# Design review: a minibinder against human proteasome subunit beta type-2

The starting design is a 76-residue, three-helix minibinder with no reliable placement on its target, human proteasome subunit beta type-2. All structures and binding outcomes here are computed predictions, not measurements.

Target sequence: MEYLIGIQGPDYVLVASDRVAASNIVQMKDDHDKMFKMSEKILLLCVGEAGDTVQFAEYIQKNVQLYKMRNGYELSPTAAANFTRRNLADCLRSRTPYHVNLLLAGYDEHEGPALYYMDYLAALAKAPFAAHGYGAFLTLSILDRYYTPTISRERAVELLRKCLEELQKRFILNLPTFSVRIIDKNGIHDLDNISFPKQGS

Starting binder sequence: PSEEERRRRALERIAREMEPIFAQMLRPGRRALSLLTALRYMLQRYRKGAYRSYEEMADEHIKDARIFLEAFKRLQ

Predicted complex (target, then binder):
């Protein structure tokens, strides 16, 4: 079971994903644990069908990096999100559709922080918070109640932990560890993992 | 009944049972997207062998949604 969550603050985006591999451990990919670095200030979080996730995410990553090489500057989070959507939509009409669900999180000098939700049908939405995974509606319900646009980083991490705790208490997810990253004007930063050591989850 | 018909019946049952739950937890603008997201993950789990039948898939999802509703109510 895979889980993604994102919270956009006033000058940052906070993201988290579980670290559970489907069957085999992702051997040399501690930084491949469902988050893919697109640029210095853009992450793509990708879940879905085994094989599709890595193949699609790395394809987008390579094209974003190629764009930078050809043009001398990086795509904005908005441009990257629309590029990602266009590619997913094109693949839906092909013989090789990708069954993936995505969050794209980034920071831009002009646009500020941005969080994009995208599902496997290439429906794209910019949102102050979003989630993919089993139990996402509980997470979204909690965020609806407690989120404010001015939420501090510390408060956002507390709210994120609260969401994950409620899912784990019910043994719905059974996911022991989550990677947590924050994106701001200074780049992508690793935060402490969120772990659930006492659950039978 | 055909496999496709069993699938259709299960998805319709989930939608019917989930609507009043979503009405208690989500703003109207999120309900359709949240239902589609939940159905997508359940069907993915079914394809990976998590359920022995579409009927079992529906039963487990409705049960879990009620657990989520109870959790949400306690946060009030």
């Amino acid at each position: 079971m895979e889980y993604l969550i994102g919270i956009q603050g006033p000058d940052y985006v906070l993201v988290a994903s579980d670290r559970v591999a489907a069957s085999n451990i992702v051997q040399m990919k501690d930084d491949h644990d469902k988050m893919f670095k697109m640029s210095e200030k853009i992450l793509l979080l990708c879940v879905g069908e085994a094989g599709d996730t890595v193949q699609f995410a790395e394809y987008i990553q390579k094209n974003v990096q190629l764009y930078k090489m050809r043009n001398g500057y990086e795509l904005s989070p908005t441009a990257a999100a629309n590029f990602t959507r266009r590619n997913l939509a094109d693949c839906l009409r092909s013989r090789t559709p990708y069954h993936v669900n995505l969050l794209l999180a980034g920071y831009d000098e002009h646009e500020g922080p941005a969080l994009y939700y995208m599902d496997y049908l290439a429906a794209l939405a910019k949102a102050p918070f979003a989630a993919h995974g089993y139990g996402a509606f509980l997470t979204l319900s909690i965020l609806d109640r407690y989120y404010t646009p001015t939420i501090s980083r510390e408060r956002a991490v507390e709210l994120l932990r609260k969401c994950l705790e409620e899912l784990q208490k019910r043994f719905i997810l059974n996911l022991p560890t989550f990677s947590v990253r924050i994106i701001d004007k200074n780049g992508i930063h690793d935060l402490d993992n969120i772990s659930f050591p006492k659950q039978g989850s | 009944p055909s496999e496709e018909e069993r699938r259709r019946r299960a998805l319709e049952r989930i939608a019917r049972e989930m609507e009043p739950i979503f009405a208690q937890m989500l703003r109207p603008g999120r309900r359709a997207l949240s239902l589609l997201t939940a159905l997508r993950y359940m069907l993915q789990r079914y394809r990976k062998g998590a359920y022995r039948s579409y009927e079992e898939m529906a039963d487990e999802h409705i049960k879990d949604a009620r657990i989520f509703l109870e959790a949400f109510k306690r946060l009030q």

## The target's helical face and neighbouring strands

Round 1 changes L to F at position 26 and A to V at position 71, and interaction is predicted to be strongly favoured over the start. The binder now has a defined pose: its loop residue F26 lies against target F137, L140, S141 and D144, while V71 in helix 3 meets target L138, E166 and R170. Both larger side chains plausibly bury more nonpolar surface, though their contributions cannot be separated. This design becomes the current lead.

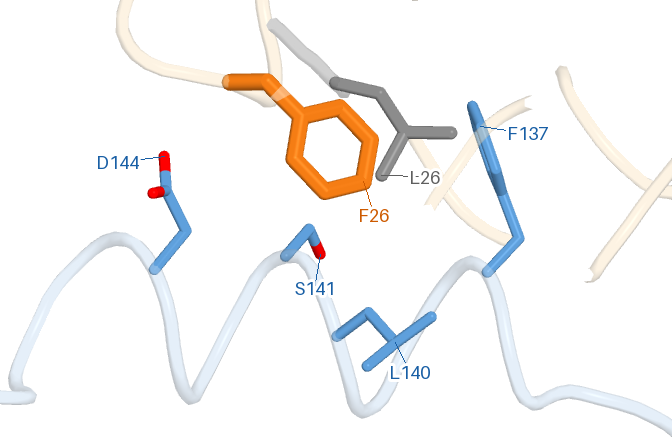
L to F at position 26 beside target F137, L140, S141 and D144, with the old side chain gray, the new one orange and target residues blue. Throughout, dashed lines are the polar contacts of just the one model drawn; the discussion ignores those that don't recur across predictions.

Round 2 changes T to M at position 37 and L to F at position 43, and predicted affinity trails the current lead's. In helix 2, M37 keeps threonine's contacts with target Y117 and L140 and adds A130, while position 43 only grazes target Y120 either way. Methionine may be too long here, but neither change is isolated. Both are dropped.

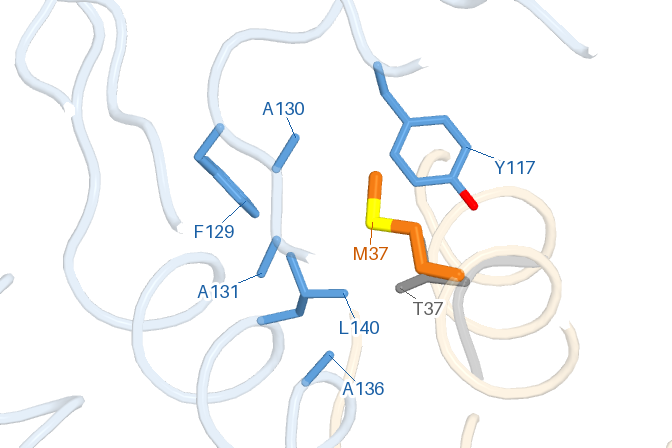
T to M at position 37, with target Y117, A130 and L140.

Round 3, L to M at position 75, leaves the modelled association about the same. Near the end of helix 3, both side chains touch target I142 and E166. Methionine trades a backbone hydrogen bond to target Y146 for packing against Y146 and K162, apparently an even exchange. Leucine stays.

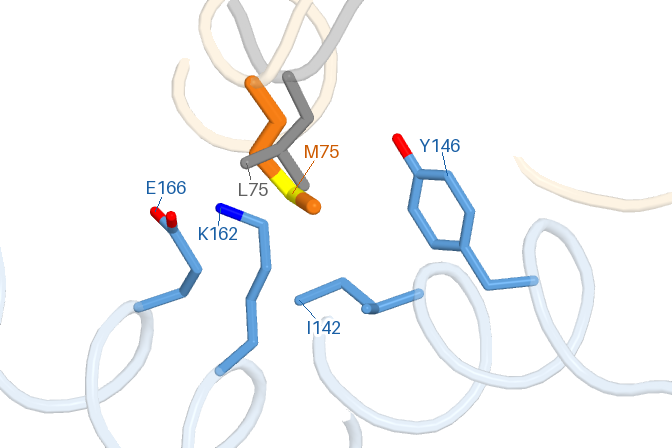
L to M at position 75, with target I142, Y146, K162 and E166.

## Binder helix 2

Round 4 changes Q to E at position 44, and the interface is expected to weaken. Glutamine hydrogen-bonds to target N101 and rests on Y120. Glutamate bonds to target H99 instead and puts a negative charge near target E49, a likely source of repulsion. Glutamine stays.

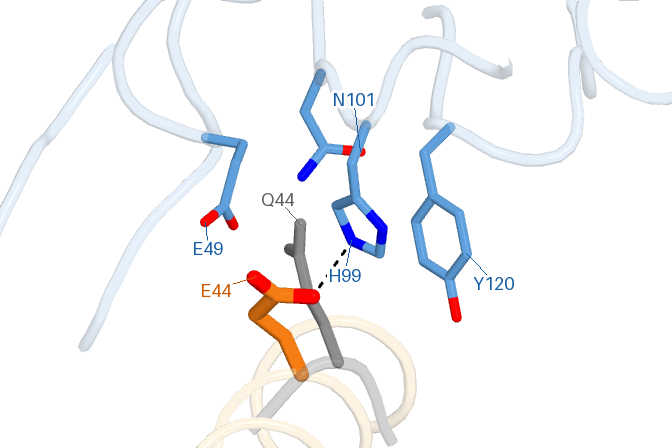
Q to E at position 44, with target E49, H99, N101 and Y120.

Round 5 changes R to V at position 40 and M to Y at position 42, and the variant is predicted to bind far better than the current lead. Valine still touches target D119 and Y120 but gives up arginine's L121 contact and salt bridge to D119. Tyrosine just brushes target Y134, where methionine had no consistent partner. These contacts do not explain so large a gain. Both changes carry forward.

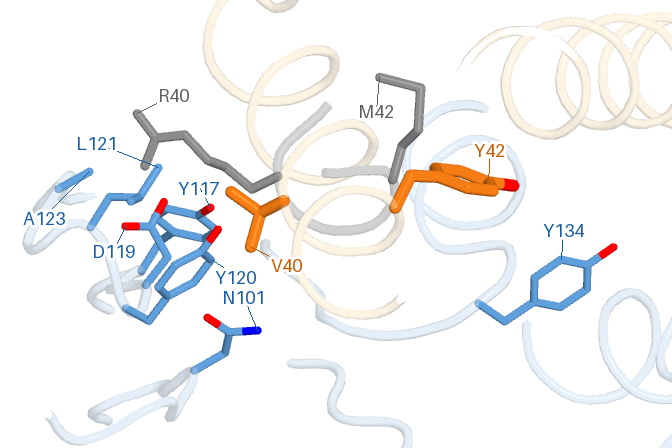
R to V at position 40 and M to Y at position 42, with target D119, Y120, L121 and Y134.

Round 6 changes A to L at position 38 and R to L at position 47, and the modelled interaction is disfavoured. Position 38 meets target F137 either way. L47 lies against target H99 and Y120 but lacks arginine's hydrogen bond to H99. Crowding at 38 or lost polarity at 47 could be responsible, and neither change is kept.

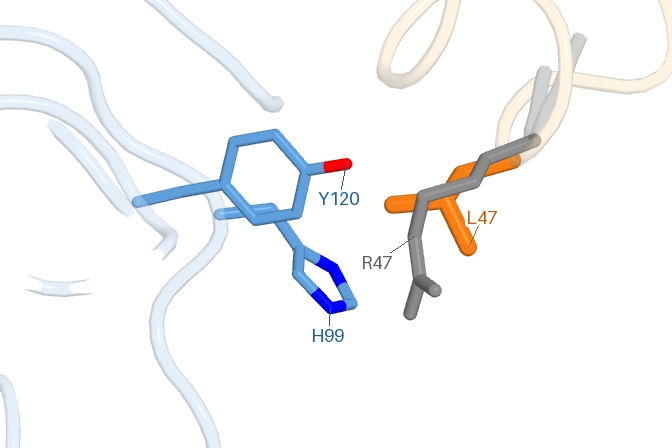
R to L at position 47, with target H99 and Y120.

## Around target R145 and Y117

Round 7, F to N at position 72, gives a predicted affinity roughly equal to the current lead's. The ring's packing against target S141 and R145 gives way to hydrogen bonds with both, and the backbone bond to R145 persists. This polar edge seems to accept either chemistry. Phenylalanine stays.

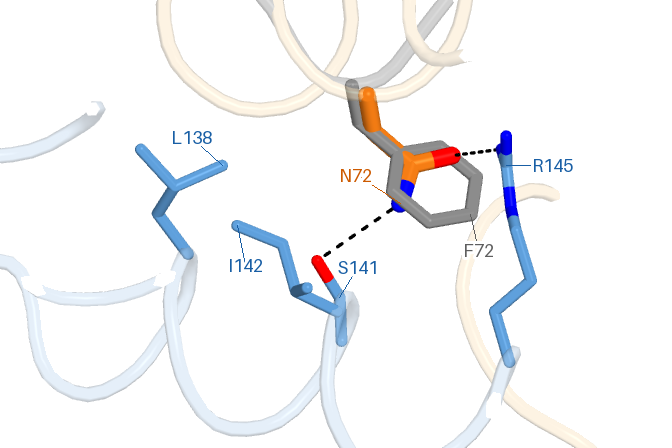
F to N at position 72, with target S141 and R145.

Round 8 changes T to V at position 37 and R to F at position 47, leaving the computed association essentially unaltered. Valine, similar in shape to threonine, keeps target Y117 and L140 as partners. F47 touches target H99 without arginine's hydrogen bond, which suggests that bond is dispensable and points toward L38 as the cost in round 6. The current lead stands.

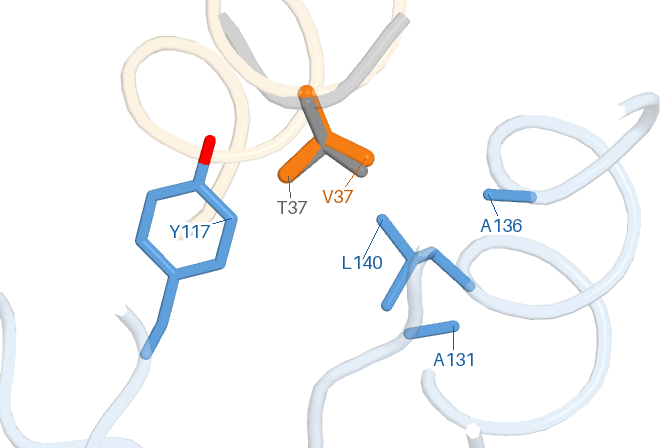
T to V at position 37, with target Y117 and L140.

Round 9 changes Q to E at position 76, and the predicted interface is neither clearly stronger nor weaker. The binder's terminal residue goes from skimming target R145 to forming a salt bridge with it. An ion pair at a chain end may barely repay the cost of displacing water. The change is not adopted.

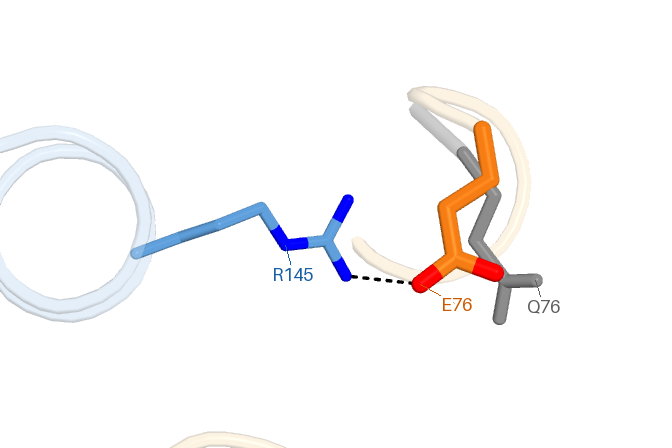
Q to E at position 76, with target R145.

## The surface around target F137

Round 10 changes F to Q at position 68 and F to E at position 72, and the variant is predicted to bind far worse. Binder F68 covers target Y134, G135, F137 and L138, whereas glutamine retains only F137 and hydrogen-bonds to R170. E72 replaces ring packing with a hydrogen bond to target S141 and a salt bridge to R145. Binder M18, F22 and M25 all lose target F137. Since position 72 tolerates asparagine, losing the F68 ring is the likelier cause, though the new charge may contribute. Both changes are dropped.

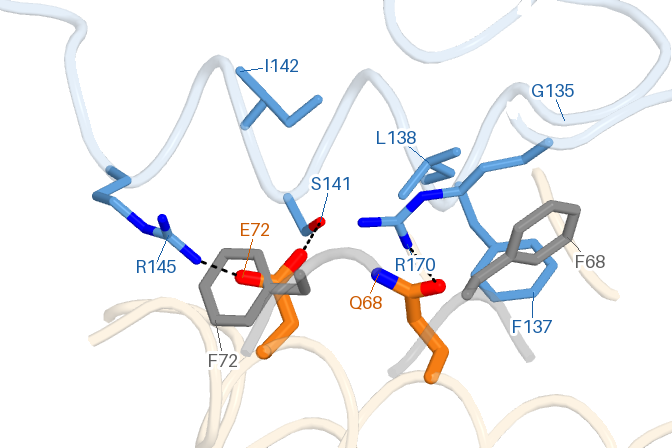
F to Q at position 68 and F to E at position 72, with target F137, L138, S141, R145 and R170.

Round 11 changes A to G at position 65 and I to T at position 67, and the modelled interaction is largely unaffected. In helix 3, position 65 stays marginal to target F137, while threonine hydrogen-bonds to target R170 where isoleucine had no regular contact. Glycine's flexibility could offset that bond. Neither change is kept.

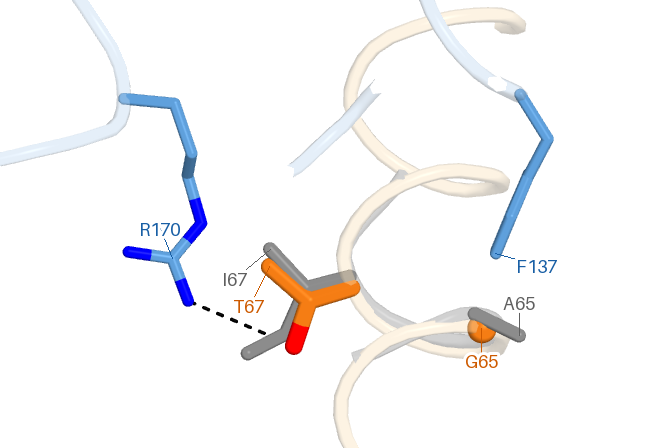
A to G at position 65 and I to T at position 67, with target F137 and R170.

Round 12, L to I at position 35, about matches the current lead's predicted affinity. Neither isomer makes lasting target contact from this helix 2 site, which fits a neutral result. Leucine stays.

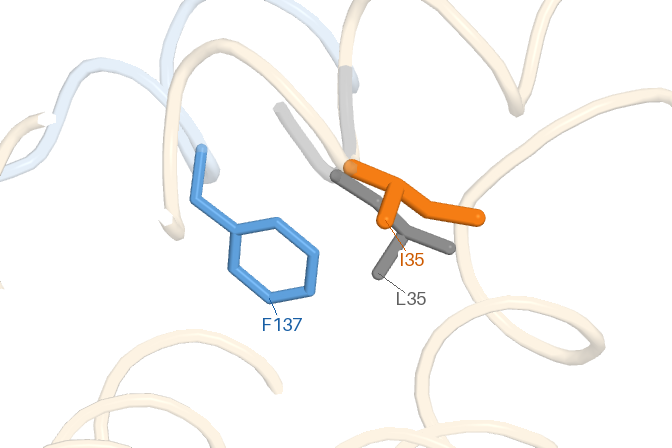
L to I at position 35, with target F137.

Round 13 changes M to A at position 18 and F to Y at position 72, weakening the computed association. Alanine removes a helix 1 contact with target F137, while tyrosine preserves phenylalanine's contacts with target S141 and R145. The missing methionine is the more obvious suspect, but the added hydroxyl is not tested alone. Both changes are dropped.

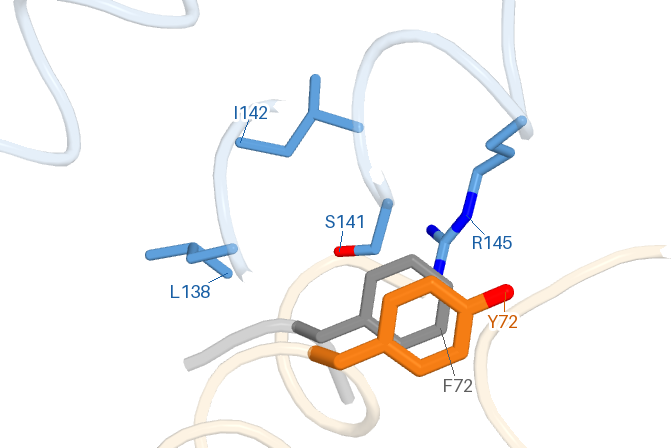
F to Y at position 72, with target S141 and R145.

Round 14 changes F to A at position 22, and the interface is expected to become stronger. This helix 1 site loses most of its contact with target F137, but binder S34 and L35 now reach that ring. Binder R30 gains target P128 and loses its salt bridge to D144. Removing bulk may let helix 2 settle closer. The change joins the current lead.

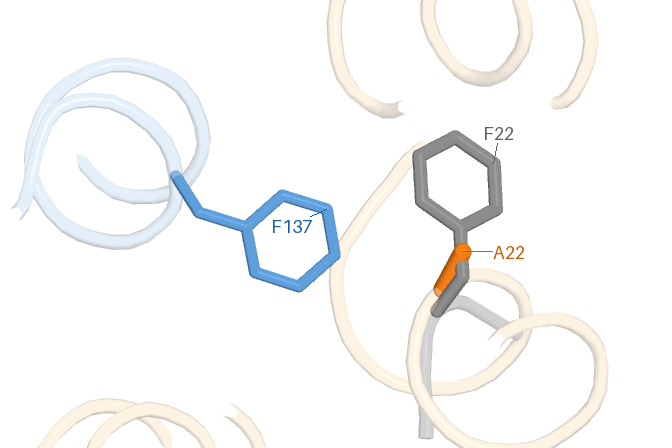
F to A at position 22, with target F137.

## Binder helix 3

Round 15 changes I to Y at position 67, and the variant is predicted to bind about equally well. Isoleucine touches target F171 in the current lead, and tyrosine meets target I172 instead, seemingly swapping one peripheral contact for another. Isoleucine stays.

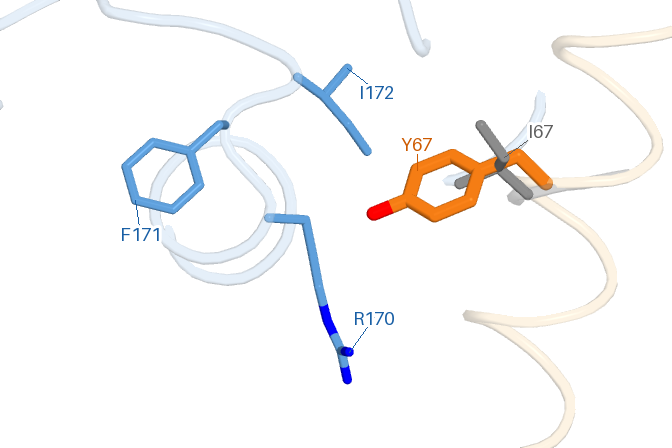
I to Y at position 67, with target R170, F171 and I172.

Round 16 changes L to V at position 75 and Q to Y at position 76, with little effect on the modelled interaction. Valine keeps leucine's packing against target I142 and E166, while its backbone bond moves from target R145 to Y146. Y76 also makes a backbone bond to target Y146, which glutamine only brushes. Such bonds need no particular side chain, perhaps explaining the tolerance. Neither change is adopted.

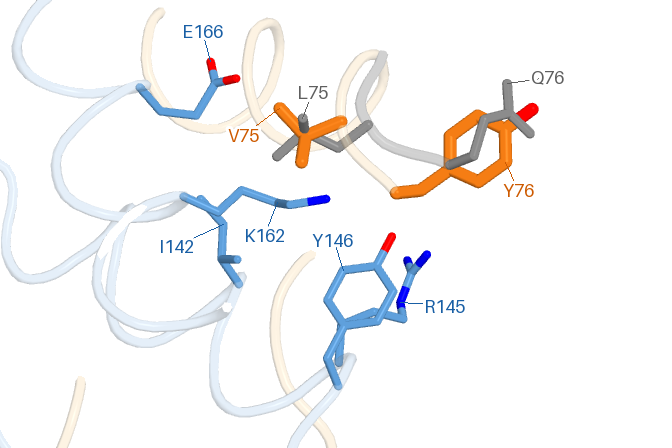
L to V at position 75 and Q to Y at position 76, with target I142, R145, Y146 and E166.

## Beside target D119

Round 17, V to R at position 40, gives a predicted affinity level with the current lead's. Arginine keeps target D119 and Y120 and restores the L121 contact and D119 salt bridge. This reversal suggests that Y42 supplies the gain in round 5, although position 22 now differs and tyrosine's faint contact offers no mechanism. Valine stays.

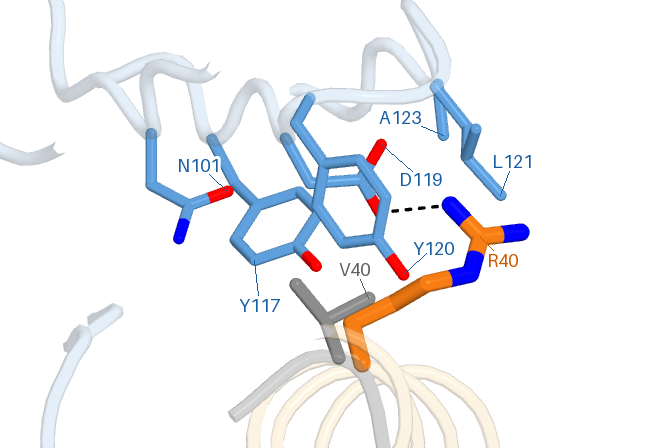
V to R at position 40, with target D119, Y120 and L121.

## The whole interface

The best design is that of round 14, carrying A22, F26, V40, Y42 and V71. Its interface is confidently modelled, and it is predicted to bind far better than the start.

Final binder sequence: PSEEERRRRALERIAREMEPIAAQMFRPGRRALSLLTALVYYLQRYRKGAYRSYEEMADEHIKDARIFLEVFKRLQ

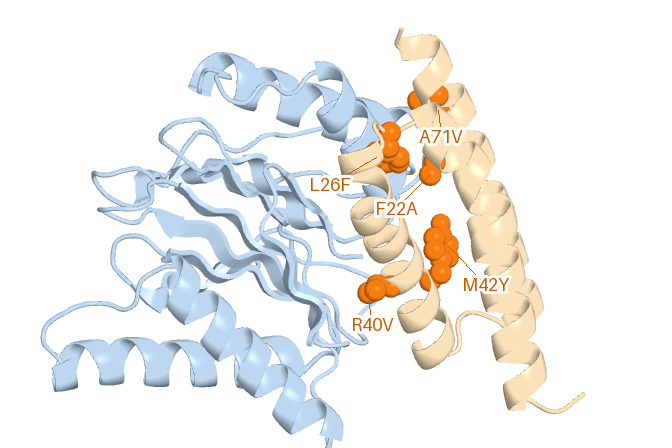
The final complex, with the target pale blue, the binder pale orange and side chains that differ from the start as orange spheres.

The predictions favour hydrophobic cover over target F137, L138 and L140. The binder supplies it with aromatics at 26 and 68, methionines at 18 and 25 and valine at 71, although none is tested alone. Alanine is favoured over phenylalanine at 22, and paired changes suggest keeping tyrosine at 42 and small side chains at 37 and 38. At the rim, neutral glutamine suits binder position 44, while 40, 67, 72, 75 and 76 tolerate some variation.

The predictions argue against negative charge near target E49 and, less directly, against a polar residue at binder position 68 or a shortened one at 18. Added salt bridges to target D119 or R145 bring no clear predicted benefit, so a close nonpolar fit around target F137 takes priority.